Shaping a minibinder against an OmpA/MotB domain protein

An arginine projects from a helix of the target, an OmpA/MotB domain protein from Yersiniaceae, and two aspartates of the starting 85-residue minibinder paired with it. All structures here were predicted, and each verdict on binding came from assessing those models, with nothing measured.

Target sequence: MAKFSREQIQQQINAHFVREGVEKGIALTLAMRGADHYCDSANATVISSIAHAKTFLKSTKRIKGAPDIKRNQGRARR

Starting binder: SLEESIETILREGKFNPNGSDVFERSNGGKTFRFNATTTKDGKTYPVRLYVSISDGDTYIDASDLPDATERELRRQARRIVRYIQ

Modelled complex:
């Protein structure tokens, strides 16, 4: 049985929230929660992972501005 | 660094940091996942803190953390942001 990679599931969950009208920064953060749930649980599905991530919607906080991270070569190459 | 600052805050909040990961999306978004553990009622629980940067703003999901620790994280993030502005 094929299982989605973390990158694949993260992209699917992010696309779901964006399609639902969730702000891009919030959707990105929720997709991380969902992807971790999917990868952490043997019984998780795409649907259950989206449901899990959705419970964090109201608790994700926006702060205007960003730290300088240009020198960080952080690459989520999966 | 942001990573060092957040891990310091986690230790001050009595969490045990267990590393961090960086995830970058192809069109500009970036997320840091900070891993830690906490002990409650004799049991050890994983906790995660997510900090995403998108369109020049910072997004924090600190749902696993108590309000006092979350407030400190927000204060530190704003301070770092002020240096960038």
């Amino acid at each position: 049985m094929a299982k989605f990679s973390r990158e694949q599931i993260q992209q699917q969950i992010n696309a779901h929230f964006v399609r639902e009208g969730v702000e891009k920064g919030i959707a990105l953060t929720l997709a991380m929660r969902g992807a971790d749930h999917y990868c952490d649980s043997a019984n998780a599905t795409v649907i259950s992972s989206i449901a899990h991530a959705k419970t964090f919607l109201k608790s994700t906080k926006r702060i205007k501005g960003a730290p300088d991270i240009k020198r960080n070569q952080g690459r989520a190459r999966r | 660094s942001l990573e060092e600052s957040i891990e310091t805050i986690l230790r001050e909040g009595k969490f045990n940091p267990n590393g961090s990961d960086v995830f970058e999306r192809s069109n500009g978004g970036k997320t840091f996942r900070f891993n830690a553990t906490t002990t409650k009622d004799g049991k050890t629980y994983p906790v995660r803190l997510y900090v995403s940067i998108s369109d020049g703003d910072t997004y924090i999901d600190a749902s696993d953390l108590p309000d006092a620790t979350e407030r400190e994280l927000r204060r530190q993030a704003r301070r770092i942001v002020r240096y960038i502005q």

That arginine was the target's Arg33. The binder's sheet covered the neighbouring Leu28, Thr29 and Met32, while its fourth strand paired with the target's strand around Lys61 and Ile63. Each candidate was built on and compared with the template, the best design so far. Mutations always refer to the binder.

The first candidate, Ser63Asn, ranked far lower. The loop serine had hydrogen-bonded to the target's Ser59 and rested against Phe56. With asparagine there was no reliable model of the complex, so a poor fit for the larger amide is only an inference.

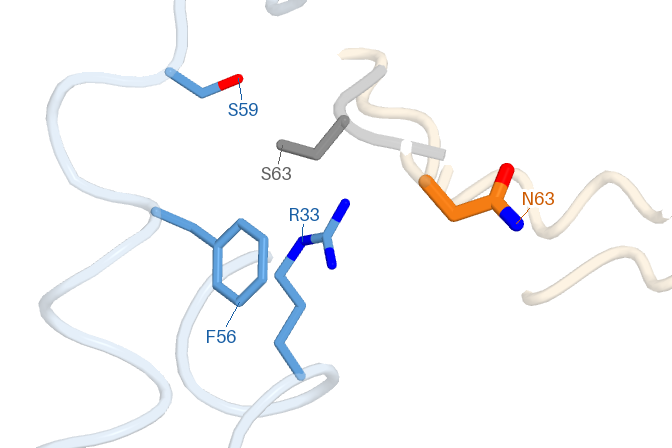
Ser63Asn, with the old side chain in gray, the new in orange and the target's Arg33, Phe56 and Ser59 in blue. The close-ups each come from a single predicted structure, whose polar contacts are dashed; the text goes by what most predictions agree on, which may be fewer bonds.

With Arg25Ala/Asp61Glu/Ile84Val, predicted binding was stronger, and this became the template. The binder shifted position. On strand 4, the longer Glu61 kept a salt bridge to the target's Arg33 and also reached Arg62 and Thr29. Ala25 only grazed the target's Leu28, and Val84 gave up the isoleucine's contacts with Pro67 and Asp68. The glutamate's reach was a plausible benefit, though the mutations could not be separated.

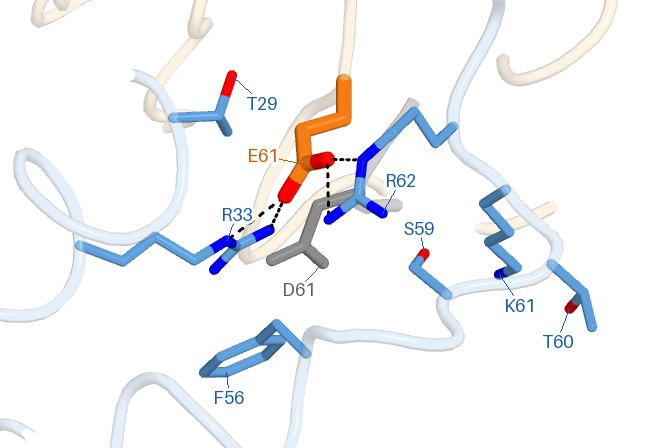
Asp61Glu among the target's Thr29, Arg33, Phe56 and Ser59 to Arg62.

Phe23Asn/Asn27Glu/Leu73Tyr ranked lower. On strand 1, Phe23 had covered the target's Gln10, Gln11 and Leu28, whereas asparagine held no contact, nor did Glu27. Tyr73 reached the target's Lys61, but the binder moved and its Asp21 lost a salt bridge to Arg6.

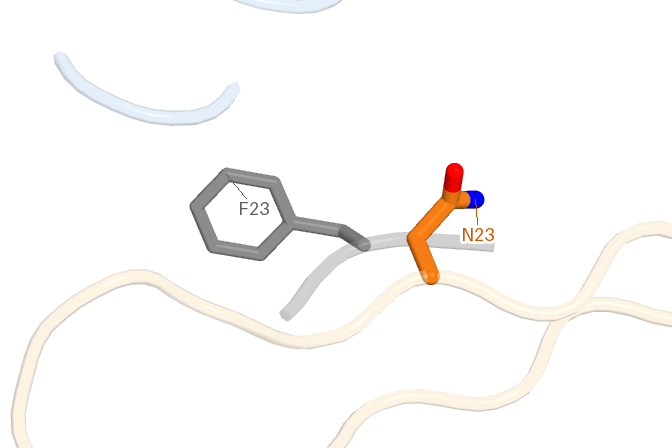
Phe23Asn, with the old binder laid onto the new pose and no target residue close enough to draw.

The modelled interface improved with Phe23Ala/Ile53Thr/Ala68Ser, and all three were carried forward. The binder resettled with Ala23 against the target's Met32, while Thr53 and Ser68 made no lasting contact. The ring and the Asp21 salt bridge were gone here too, so neither was indispensable. A small nonpolar group may have suited the methionine better than an amide would.

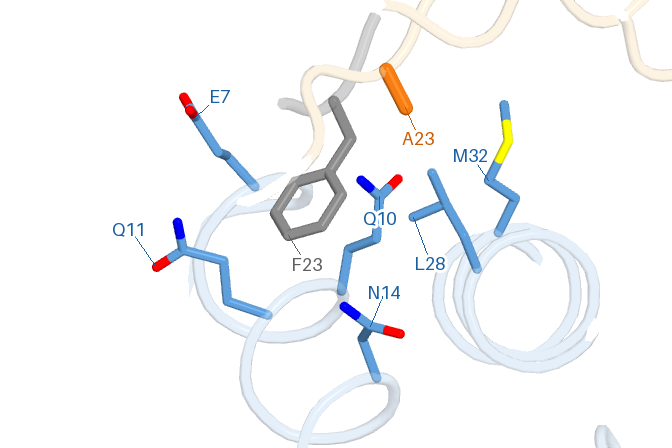
Phe23Ala with the target's Glu7, Gln10, Gln11, Asn14, Leu28 and Met32.

Tyr50Phe/Ser63Thr/Ala77Val was predicted to bind much more weakly. Phe50 on strand 3 still lay against the target's Thr29 and Met32, and Val77 still met Ile63. Thr63, however, lost the serine's hydrogen bond to the target's Ser59. Together with the asparagine result, this suggested little tolerance for bulk in that loop, without clearing the other mutations.

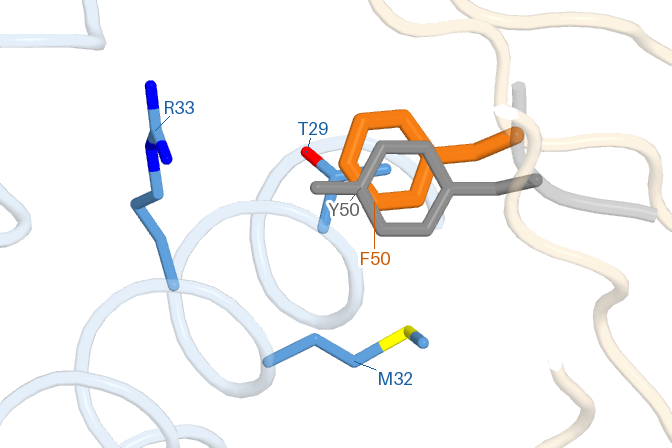
Tyr50Phe beside the target's Thr29, Met32 and Arg33.

For Ala25Trp/Arg48Trp/Ile60Asp, the modelled interface deteriorated sharply. Trp25 spread over the target's Gln10, Gln11, Asn14 and Leu28, and Trp48 stayed against Arg33. But Asp60 lost both the isoleucine's packing against the target's Ile63 and its backbone hydrogen bond to Lys61, and the binder's Ala62 let go of Ser59. A charge at this hydrophobic spot probably loosened the strand pairing.

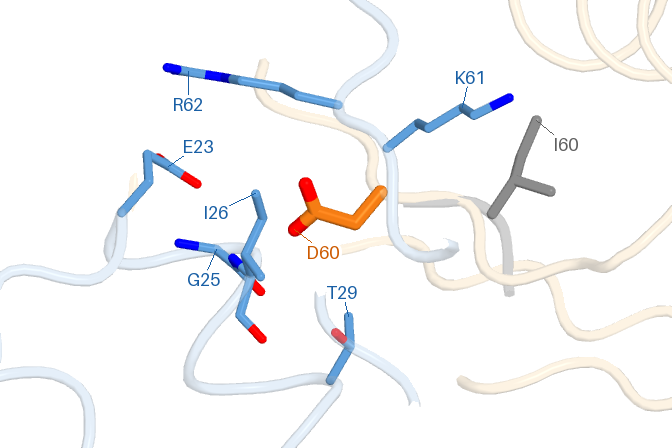
Ile60Asp, with the old binder laid onto the new pose, near the target's Glu23, Gly25, Ile26, Thr29, Lys61 and Arg62.

Glu24Met/Thr31Arg/Tyr50Val ranked far below the template. Met24 merely brushed the target's Gln10 and Met32, and Arg31 leaned on Leu28. Val50 kept the target's Thr29 but no longer reached Met32, and the binder's Glu61 stopped packing against Arg33. Removing the ring likely left this helix face poorly covered.

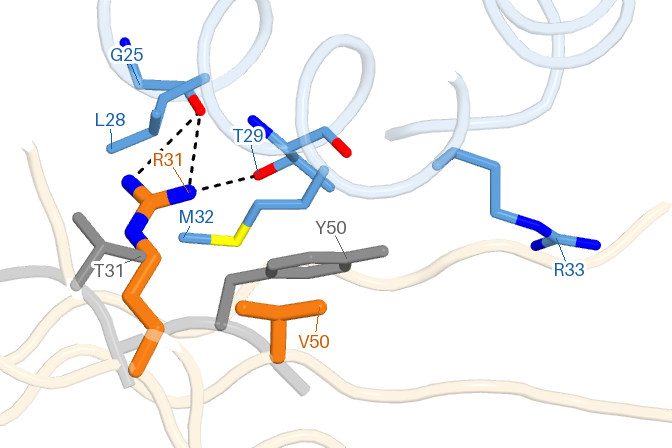
Tyr50Val and Thr31Arg facing the target's Gly25, Leu28, Thr29, Met32 and Arg33.

Predicted binding was much weaker for Arg33Tyr/Ile60Phe/Glu61Leu. The binder's own Arg33, on strand 2, had paired with the target's Asp36; tyrosine hydrogen-bonded to Arg6 instead. Phe60 preserved the backbone bond to the target's Lys61. Leu61 still touched the target's Arg33 and Phe56 but could not form the glutamate's salt bridge. The binder shifted, and the lost charge pairs were reasonable suspects.

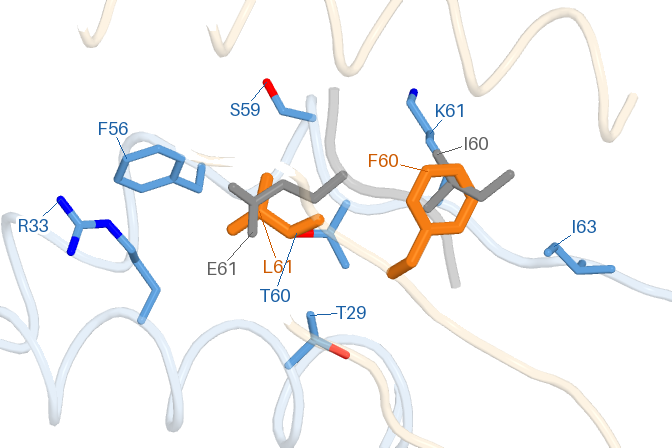
Glu61Leu and Ile60Phe with the target's Thr29, Arg33, Phe56, Ser59, Thr60, Lys61 and Ile63.

Glu24His/Arg48Lys/Glu61Ala ranked much lower and yielded no dependable pose. In the template, Glu24 had hardly reached the target, while Arg48 and Glu61 both met the target's Arg33. Alanine removed the acidic partner there, but the new contacts could not be read.

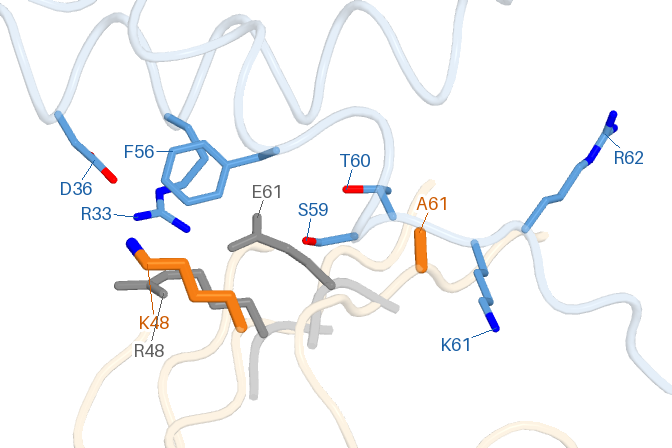
Glu61Ala and Arg48Lys laid onto the earlier pose, beside the target's Arg33, Asp36, Phe56 and Ser59 to Arg62.

The modelled interface deteriorated badly with Asp57Glu/Glu61Lys/Ala62Asp. In a shifted pose, Glu57 lacked the aspartate's salt bridge to the target's Arg62, Lys61 made no steady contact, and Asp62 lost the backbone bond to Ser59. Putting a positive charge opposite the target's Arg33 was presumably unfavorable.

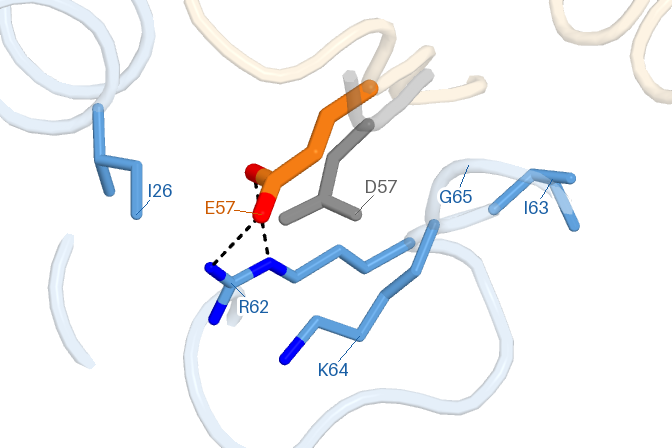
Asp57Glu, with the old binder laid onto the new pose, near the target's Ile26 and Arg62 to Gly65.

Glu61Ala alone was predicted to bind far more weakly. The methyl group scarcely reached the target's Arg33 and left Phe56 altogether. The binder's Arg48 also came off that arginine, and the binder's Arg33 lost its bridge to Asp36. This isolated the glutamate's importance and suggested that it steadied the whole charged cluster, perhaps offsetting repulsion among the arginines.

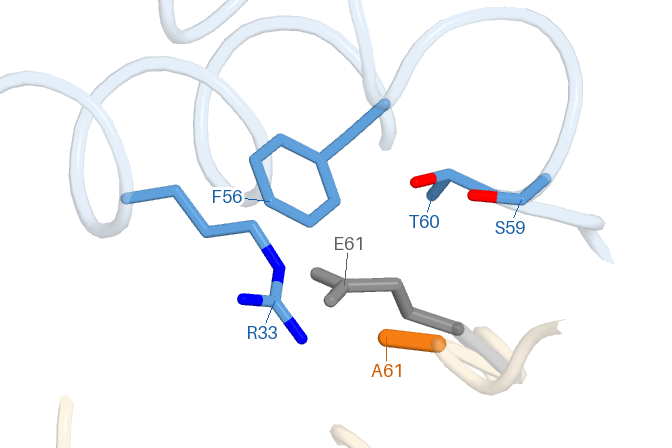
Glu61Ala beside the target's Arg33, Phe56, Ser59 and Thr60.

Arg33Lys/Ala77Ile/Val81Asn also ranked far lower. Lysine kept the salt bridge to the target's Asp36 but lost the arginine's contact with Met32. On helix 2, Ile77 still met the target's Ile63, and Asn81 gained Gly65. These modest changes did not explain so large a drop, although both candidates that enlarged Ala77 fared poorly.

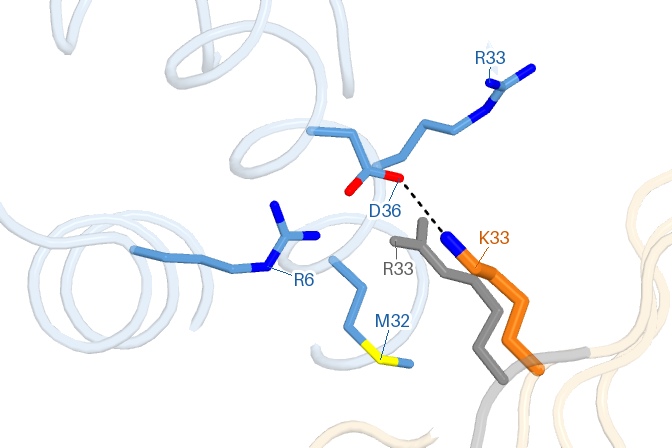
Arg33Lys with the target's Arg6, Met32, Arg33 and Asp36.

Ala25Leu was predicted to bind more tightly and became the template. Where alanine had just grazed the target's Leu28, leucine settled against it and reached Gln11 and Asn14. As the only mutation it earned the credit, probably by burying exposed hydrophobic surface.

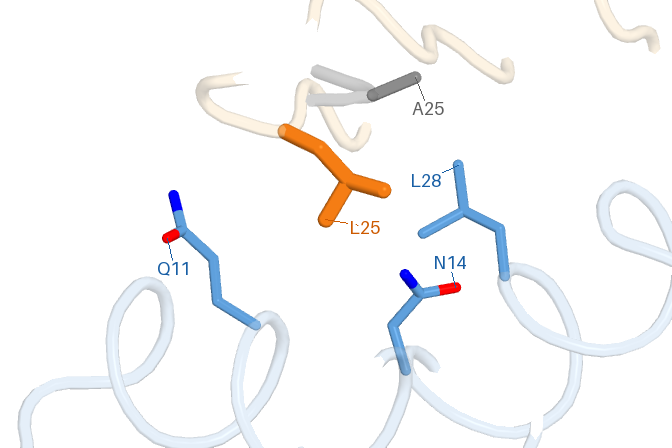
Ala25Leu with the target's Gln11, Asn14 and Leu28.

Leu25Phe/Lys30Ala/Arg78Tyr gave weaker predicted binding. Phe25 kept the target's Leu28 but exchanged Gln11 and Asn14 for Gln10, and Ala30 lost a marginal contact. Tyr78 moved against the target's Ile63 as the binder's Arg74 left it. The flat ring may have fitted less well than leucine, though the other mutations could have contributed.

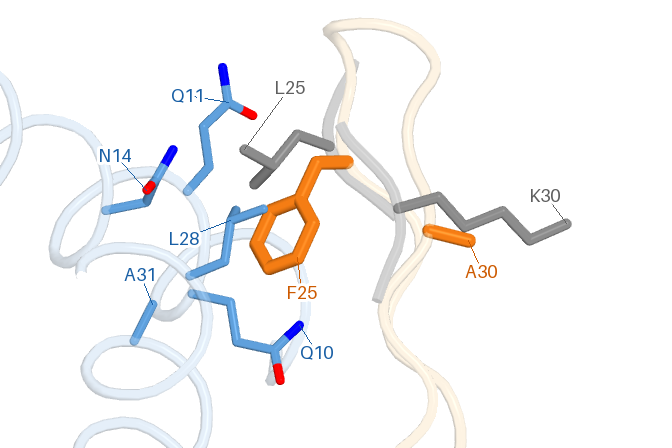
Leu25Phe and Lys30Ala with the target's Gln10, Gln11, Asn14, Leu28 and Ala31.

Asp57Glu by itself left the ranking essentially unchanged and was not kept. Glutamate lay against the target's Arg62 without the salt bridge, so that pair appeared dispensable. By inference, the earlier drop with Asp57Glu/Glu61Lys/Ala62Asp owed more to the other two mutations.

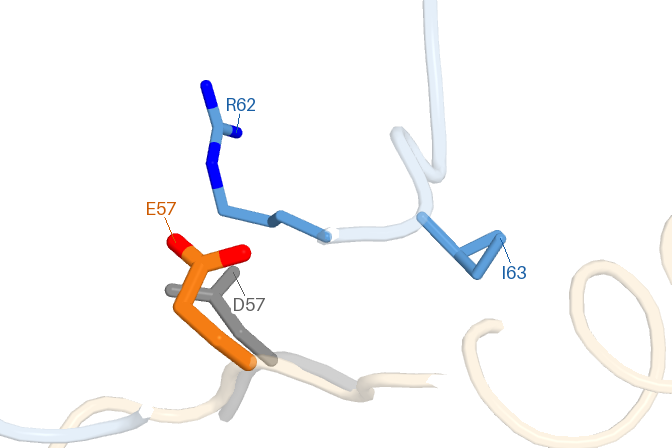
Asp57Glu beside the target's Arg62 and Ile63.

With Glu24Lys/Arg48Ile/Glu61Tyr, predicted binding was far weaker. Lys24 made no contact, and Ile48 remained against the target's Arg33. Tyr61 left that arginine, hydrogen-bonding to the target's Glu23 and lying among Gly25, Ile26 and Thr29. The strands slipped register, with the binder's Ile60 now bonded to Ile63 instead of Lys61. The new contacts apparently could not replace the glutamate's charge pair.

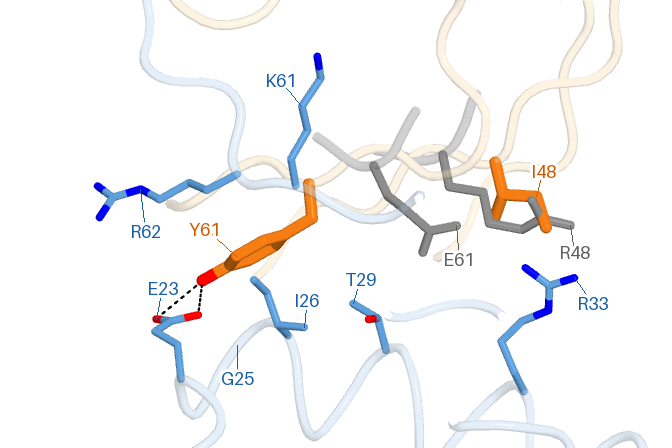
Glu61Tyr and Arg48Ile, with the old binder laid onto the new pose, near the target's Glu23, Gly25, Ile26, Thr29, Arg33, Lys61 and Arg62.

The best design was therefore the Ala25Leu candidate, which differed from the start by Phe23Ala/Arg25Leu/Ile53Thr/Asp61Glu/Ala68Ser/Ile84Val. It ranked far higher than the starting binder, and its interface was predicted with confidence.

Final binder: SLEESIETILREGKFNPNGSDVAELSNGGKTFRFNATTTKDGKTYPVRLYVSTSDGDTYIEASDLPDSTERELRRQARRIVRYVQ

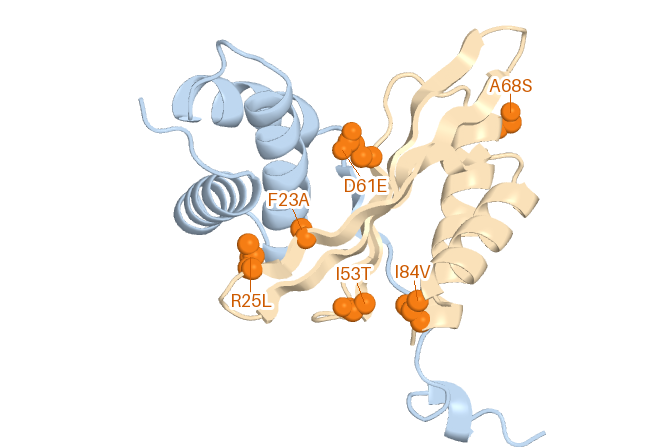
The whole final complex, with the target in pale blue, the binder in pale orange and side chains that differ from the start as orange spheres.

Taken together, the predictions favored a binder that paired with the target's strand while covering the adjacent helix. Backbone bonds from the binder's Thr58, Ile60 and Ala62 held the target's Ile63, Lys61 and Ser59, with a hydrophobic side chain at binder position 60. Single mutations gave the firmest support to glutamate at 61, facing the target's Arg33, and leucine at 25, against Leu28. Less direct evidence favored alanine at 23 and tyrosine at 50 over the target's Met32, and arginine at 33 opposite Asp36. Position 57 accepted either acid. The models argued against removing or reversing the charge at 61 and enlarging the binder's Ser63, and, more tentatively, against a charge at 60, an aromatic ring at 25 or extra bulk at 77.